Designing a minibinder for Avd

The target is Avd, a bacterial diversity-generating retroelement protein.

Target sequence: MKESPIFVKTYDYTKWLLEHTIKFPKSQRFVMAKRVEEAALNFHDLLLLAVKEDKDKKAVLNQASFELERLKHYMRLCKDLNIISLNQYEFSSKEIVGIGRLLGGWLKKLQ

Starting binder sequence: MSELEREIESTFRQAQYVWDRIDEIEKELEEGGEDAGSEEKRRELAQLYAQLVALLGRADSLLDEFIESS

Predicted starting complex, target first:
Amino acid sequence: MKESPIFVKTYDYTKWLLEHTIKFPKSQRFVMAKRVEEAALNFHDLLLLAVKEDKDKKAVLNQASFELERLKHYMRLCKDLNIISLNQYEFSSKEIVGIGRLLGGWLKKLQ
Amino acid sequence: MSELEREIESTFRQAQYVWDRIDEIEKELEEGGEDAGSEEKRRELAQLYAQLVALLGRADSLLDEFIESS
């Protein structure tokens, strides 16, 4: 049985993210890492909720889109503040764009 | 870099400085014996912890502003 691509990519990205946020400097780990981690975990939880939600599925996925946008903004700030490298930011951006395209496709199917 | 982003960076720098001082004083207390200097160091730690909590709270508020303005 094949797993949905959005769930595979979301799991892989979240794992990558957690492996890197653990290395943030102490002060930034308490505040910035928390924000980044929450956005990614909330996004994943909303995808899981959307699977079982019949009536409000579109609203749940729109909320997931907001969390993905938050994550994108926070990762850019992390790059601008030199908390992550340019290479790490480029990888993160590519993965977020790919996940966003899969989310957009899911939303389109609900029309 | 925006003014808000500069404030965020400055707040993180200040928090890191305070945290490093806390670590230094805690190390001194572990290496030293009990004396009158130990009580003064513990009072300074209490002040530094309060300062750190305030700085991390400020950083948290600035990040809310950052997302709202994005």

Every structure and every effect on binding described here comes from computer prediction rather than measurement.

The starting binder is the first template, meaning the best design so far. Its Gln16, in the first helix, hydrogen-bonds to the target's Ser27. Is predicted binding tighter or looser after Gln16→Ile?

Looser, and the candidate has no reliable placement on Avd. Isoleucine's side chain cannot hydrogen-bond, so losing the link to Ser27 is the likely cost.

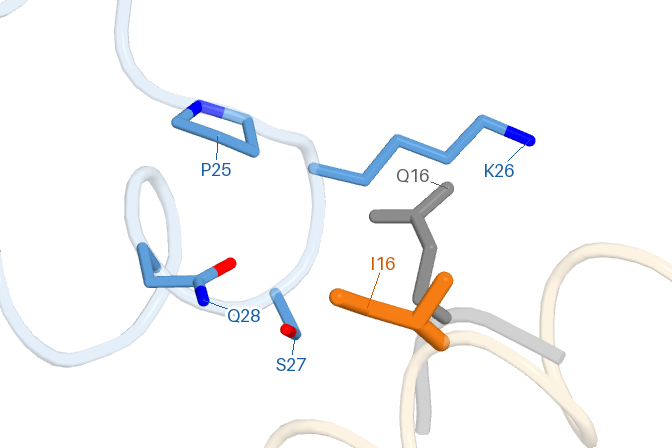
Gln16→Ile near the target's Lys26, Ser27 and Gln28, with the old side chain gray, the new one orange and target residues blue. These views use one predicted model apiece and draw its polar contacts as dashes; a bond that most other predictions lack is treated as absent in the text.

Ser70, at the binder's tip, rests against the target's His73. Is the Ser70→Gln candidate predicted to outperform the template?

Yes, it outperforms and becomes the template. Gln70 keeps that contact and hydrogen-bonds to both His73 and Arg76. Its longer side chain probably reaches polar partners that serine cannot.

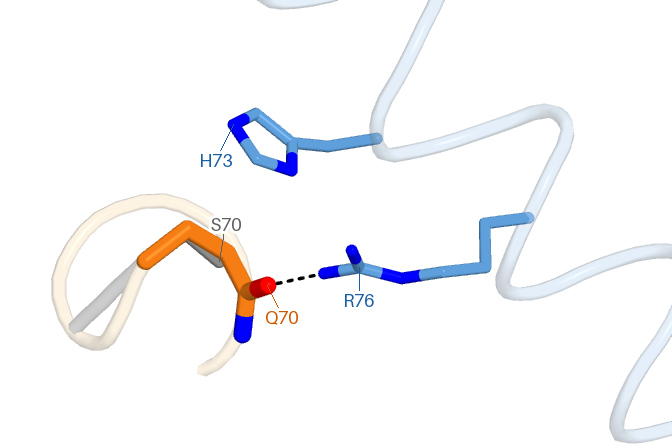
Ser70→Gln beside the target's His73 and Arg76.

In the binder, Glu5 touches the target's Leu77 near Asp80, Glu9 meets Leu81, Ala59 grazes Val31, and Gln70 bonds to His73 and Arg76. Is a candidate with Glu5→Asp, Glu9→Phe, Ala59→Leu and Gln70→Phe a poorer binder in the prediction?

Yes, a poorer one. Phe9 lies against Asp80 and Leu81, and Leu59 against Val31, but Asp5 has no steady partner and Phe70 touches His73 without either hydrogen bond. The binder's Phe12 also loses Ser27, Val31 and Met32. These losses may outweigh the new packing, though no single replacement can be blamed.

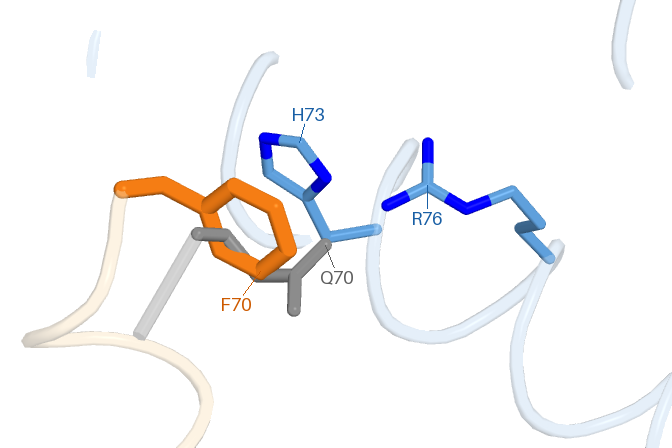
Gln70→Phe beside the target's His73 and Arg76.

The binder's Phe12 nestles among the target's Ser27, Gln28, Val31, Met32 and Leu81, and Ala15 brushes Ser27. Asp23 forms a salt bridge with Lys26, while Leu63 contacts Val31, Met32, Arg35 and Tyr74. Can you tell me whether predicted binding gets worse or better with Phe12→Thr, Ala15→Phe, Asp23→Asn and Leu63→Met?

Much worse, most likely, and no convincing complex emerges. Threonine cannot fill the space of an aromatic ring and asparagine lacks the charge for a salt bridge, but any of the four replacements could contribute.

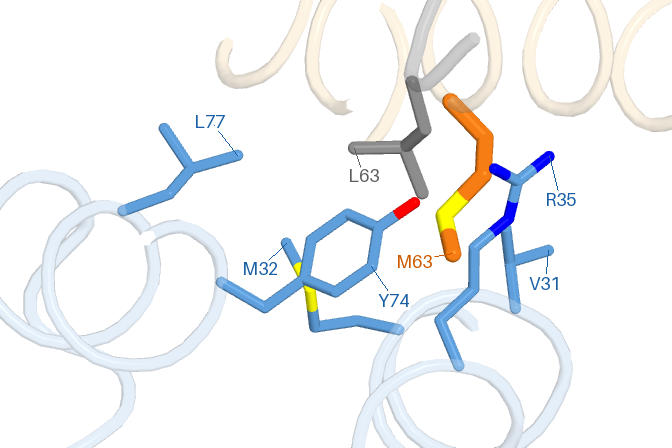
Leu63→Met among the target's Val31, Met32, Arg35, Tyr74 and Leu77.

The template's Glu9 touches the target's Leu81, and Ala15 only skims Ser27. In the second helix, Leu56 lies against Phe30 and Val31, and Asp60 pairs with Arg35. Is modelled binding tighter or looser after Glu9→Asp, Ala15→Met, Leu56→Val and Asp60→His?

Tighter, and all four carry forward. Asp9 and Val56 keep their predecessors' partners, while Met15 reaches Ser27 and Val31. His60 gives up the salt bridge but hydrogen-bonds to Arg35 and leans on Val31, as the binder's Ala59 now does too. Fuller coverage of this hydrophobic valine may explain the gain, despite a few lost contacts, including Gln70's bond to His73. The credit belongs to the group.

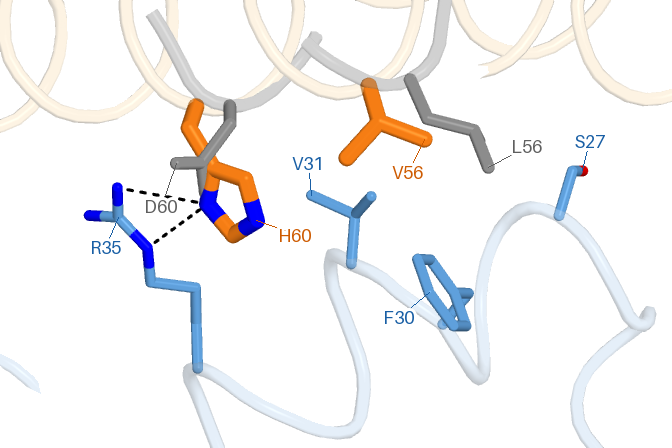
Asp60→His and Leu56→Val near the target's Ser27, Phe30, Val31 and Arg35.

The binder's Asp64, in the second helix, makes a salt bridge with the target's Arg35. Does Asp64→Thr outperform the template in predicted binding?

No, it underperforms badly and has no dependable position on Avd. With Asp60 already replaced, neutral threonine removes the arginine's remaining acidic partner, which probably explains the large effect.

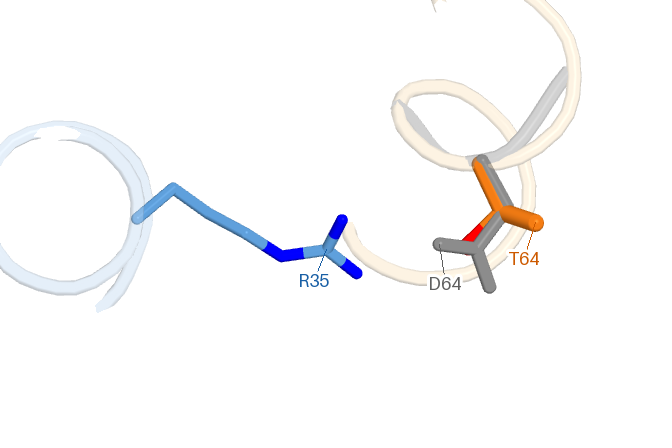
Asp64→Thr beside the target's Arg35.

Along the same helix, Leu63 contacts the target's Met32, Arg35 and Tyr74, Phe66 covers His73 and Leu77, and Ile67 meets Arg70 and Tyr74. Is a candidate with Leu63→Gln, Phe66→Tyr and Ile67→Glu expected to be a poorer binder?

Yes, far poorer, with no trustworthy arrangement of the two proteins. All three replacements add polarity to a hydrophobic face, and burying polar groups there is probably costly. Their separate effects are unknown.

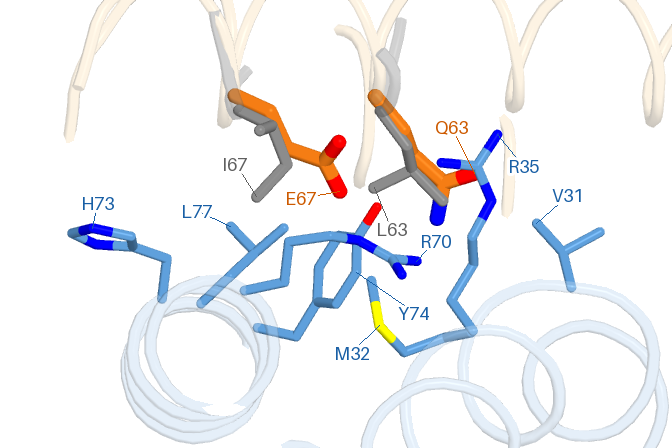
Leu63→Gln and Ile67→Glu near the target's Met32, Arg35, Arg70 and Tyr74.

The binder's Met15 lies on the target's Ser27 and Val31, Leu63 on Met32, Arg35 and Tyr74, and Phe66 on His73 and Leu77. Is binding predicted to get worse or better with Met15→Leu, Leu63→Val and Phe66→Ile?

Much worse, most likely, and the placement becomes uncertain. All three stay hydrophobic but have less reach, which suggests that size and shape matter somewhere in this group.

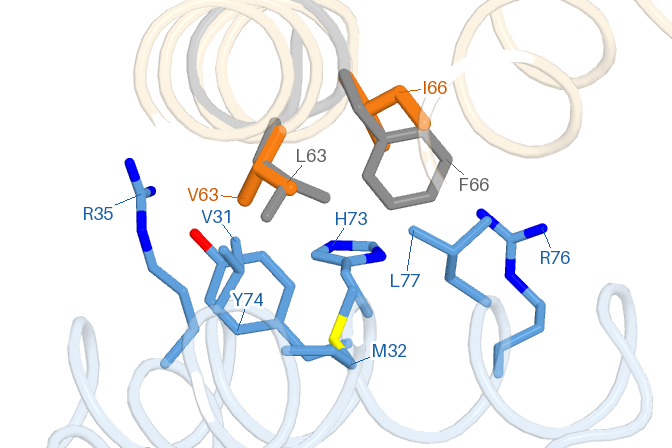
Leu63→Val and Phe66→Ile near the target's Met32, His73, Tyr74 and Leu77.

Asp23, in the binder's first helix, pairs with the target's Lys26. Is computed binding tighter or looser after Asp23→Pro?

Far looser, without a credible complex. Proline removes the negative charge and can also disrupt a helix, and either effect could be responsible.

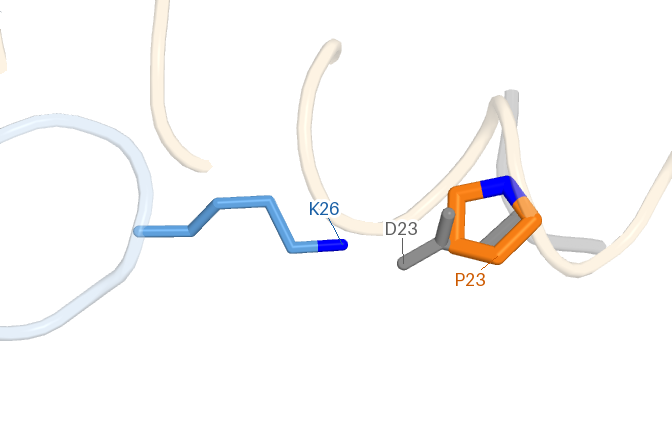
Asp23→Pro beside the target's Lys26.

Ile67, near the end of the binder's second helix, presses against the target's Arg70 and Tyr74. Is Ile67→Asn predicted to outperform the template?

No, it falls far behind and finds no reliable fit. The tyrosine ring and the arginine's carbon chain probably favor a nonpolar neighbor, consistent with the earlier candidate carrying Glu67.

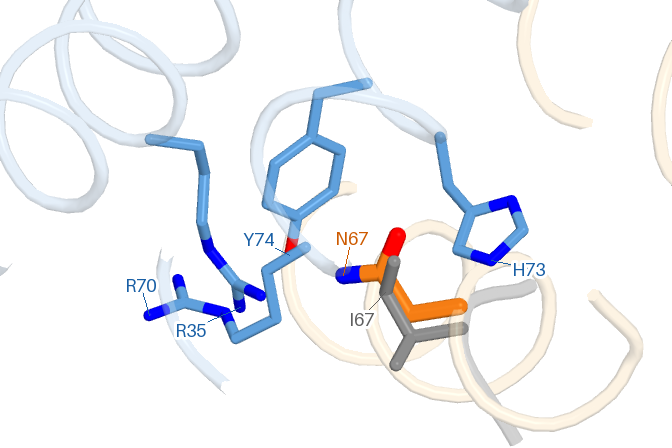
Ile67→Asn near the target's Arg70 and Tyr74.

Trp19, in the binder's first helix, spreads over the target's Lys26, Ser27 and Phe30. Is the Trp19→Ala candidate a poorer binder in the prediction?

No, it is a better binder and the new template. Ala19 scarcely reaches Ser27, but the binder's His60 gains a hydrogen bond to the backbone of Phe30, and Phe12 picks up Ile83. Removing the bulky ring may let the helices settle more favorably, so a residue with several contacts is not necessarily helping.

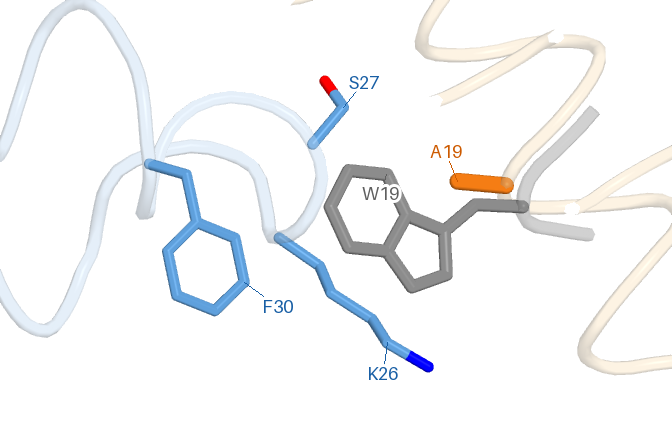
Trp19→Ala near the target's Lys26, Ser27 and Phe30.

The binder's Leu63 still sits among the target's Met32, Arg35 and Tyr74. Can you tell me whether modelled binding gets worse or better with Leu63→Ala?

Much worse, most likely. The binder adopts a different position, with Ala63 against Phe30. Leucine appears to anchor the original arrangement by filling a space that alanine cannot. The earlier candidates with methionine, glutamine or valine here also fared badly, though each carried other replacements.

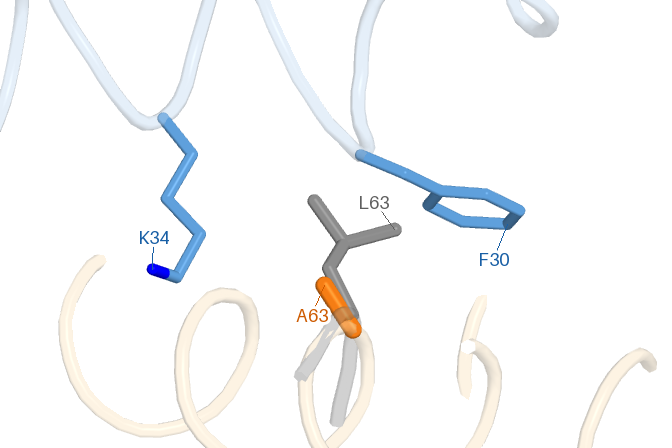
Leu63→Ala with the target's Phe30 and Lys34.

Phe12, in the binder's first helix, now contacts the target's Gln28, Val31, Met32, Leu81 and Ile83. Is predicted binding tighter or looser after Phe12→Leu?

Looser. Leu12 keeps the first three partners but loses Leu81 and Ile83. It seems too small to span this largely hydrophobic patch as the ring does.

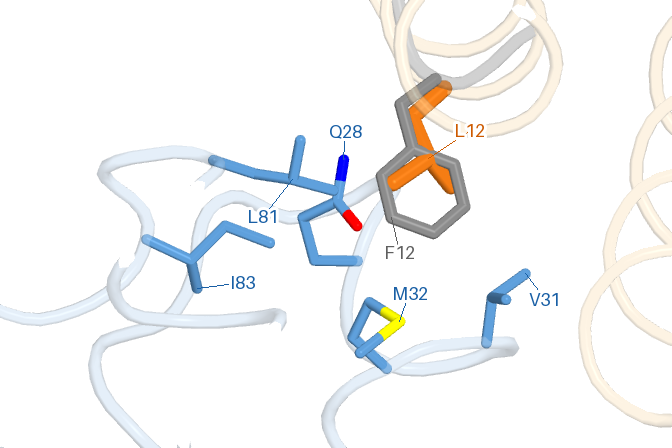
Phe12→Leu among the target's Gln28, Val31, Met32, Leu81 and Ile83.

Phe66, in the binder's second helix, lies across the target's His73 and Leu77. Does Phe66→Ser outperform the template in computed binding?

No, it underperforms by a wide margin, and its location on Avd is unresolved. Small, polar serine presumably leaves bare the surface that phenylalanine covers.

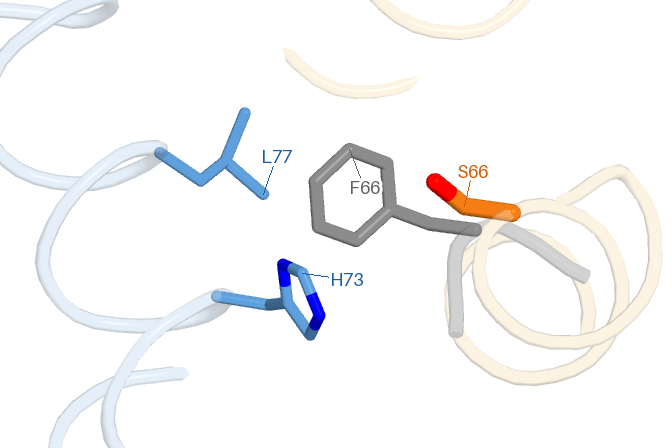
Phe66→Ser beside the target's His73 and Leu77.

Also in the second helix, Tyr49 and Ala54 make no steady contact with Avd, while Val56 touches the target's Val31. Is a candidate with Tyr49→Glu, Ala54→Pro and Val56→Ile predicted to be a poorer binder?

No, it is a better binder, and all three enter the template. Glu49 and Pro54 remain off the interface, and Ile56 stays on Val31. Elsewhere the binder's Ile8 gains contact with Leu77, Ala19 settles against Ser27, and Gln70 recovers its hydrogen bond to His73. A subtle shift in the helices could account for this, but the contacts do not reveal which replacement helps.

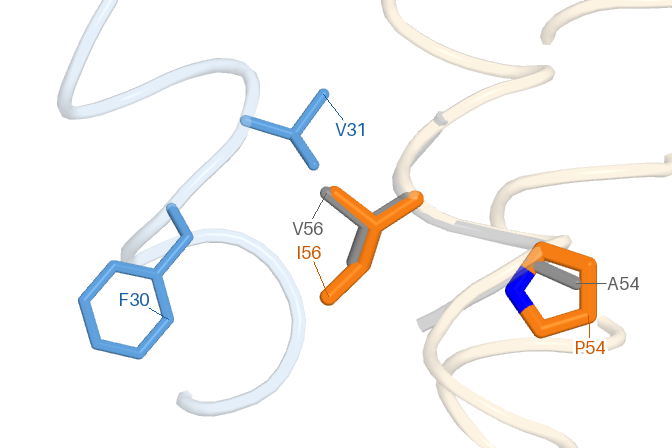
Val56→Ile and Ala54→Pro, with the target's Phe30 and Val31.

Ile8, in the binder's first helix, now rests on the target's Leu77. Is binding expected to get worse or better with Ile8→Arg?

Much worse, most likely, with no well-defined complex. A long, charged side chain is probably a poor match for the hydrophobic surface around Leu77.

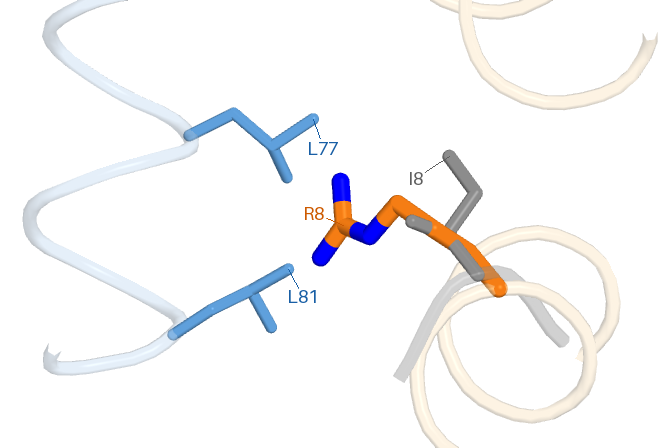
Ile8→Arg near the target's Leu77 and Leu81.

The binder's Phe66 continues to cover the target's His73 and Leu77. Is modelled binding tighter or looser after Phe66→Leu?

Far looser. Leu66 only grazes Leu77 and no longer covers His73, and the binder's Gln70 loses both hydrogen bonds. As with serine, the likely problem is the missing ring, which may also hold the binder's tip in place.

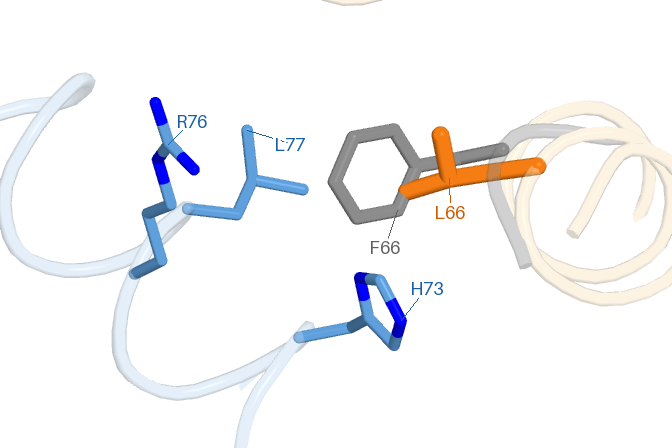
Phe66→Leu near the target's His73, Arg76 and Leu77.

Asp9, in the binder's first helix, touches the target's Leu81. Is Asp9→His predicted to outperform the template?

No, it underperforms greatly, so the template stands. His9 still touches Leu81, the binder's Ile56 gains Phe30, and its Glu5 no longer sits near the like-charged Asp80. These contacts do not explain the drop.

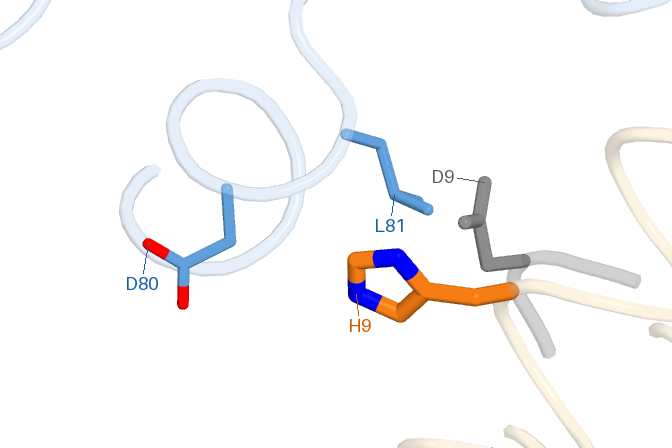
Asp9→His beside the target's Asp80 and Leu81.

The best design overall carries Glu9→Asp, Ala15→Met, Trp19→Ala, Tyr49→Glu, Ala54→Pro, Leu56→Ile, Asp60→His and Ser70→Gln. It has a confidently modelled interface and is predicted to bind far better than the starting binder.

Final binder sequence: MSELEREIDSTFRQMQYVADRIDEIEKELEEGGEDAGSEEKRRELAQLEAQLVPLIGRAHSLLDEFIESQ

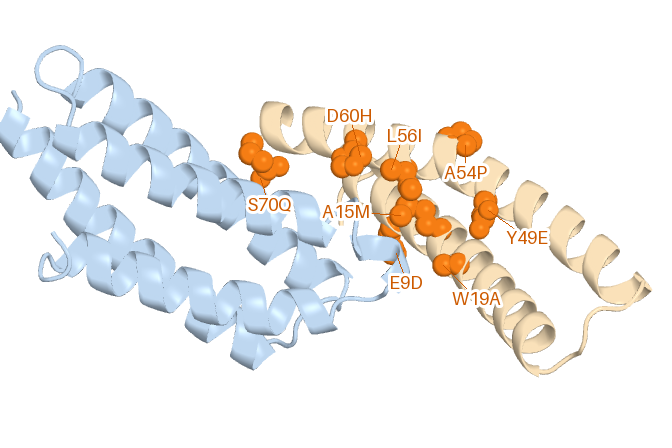
The final complex, with Avd pale blue, the binder pale orange and side chains that differ from the start as orange spheres.

What, then, does Avd want from a binder?

The predictions favor a well-fitted hydrophobic center. Binder position 12 does best with phenylalanine spanning the target's Val31, Met32, Leu81 and Ile83, and position 66 with phenylalanine over His73 and Leu77. Leucine suits position 63, against Met32 and Tyr74, while isoleucine suits position 8, against Leu77, and position 67, against Arg70 and Tyr74. The binder's Met15, Ile56 and His60 surround the target's Val31, though their benefit appears only alongside other replacements.

Around that center, the predictions favor polar partners: aspartate at binder positions 23 and 64 for the target's Lys26 and Arg35, glutamine at 16 for Ser27, and glutamine at 70 for His73 and Arg76. Position 19 does better with small alanine than with tryptophan, and position 9 with aspartate than with histidine.

The changes to avoid, by these predictions, are shrinking binder residues 12, 63 or 66, putting polar or charged side chains at 8 or 67, and giving up the salt bridges at 23 and 64. Proline depends on its setting: it is tolerated at 54, away from the interface, but strongly disfavored at 23, where it displaces the partner of the target's Lys26.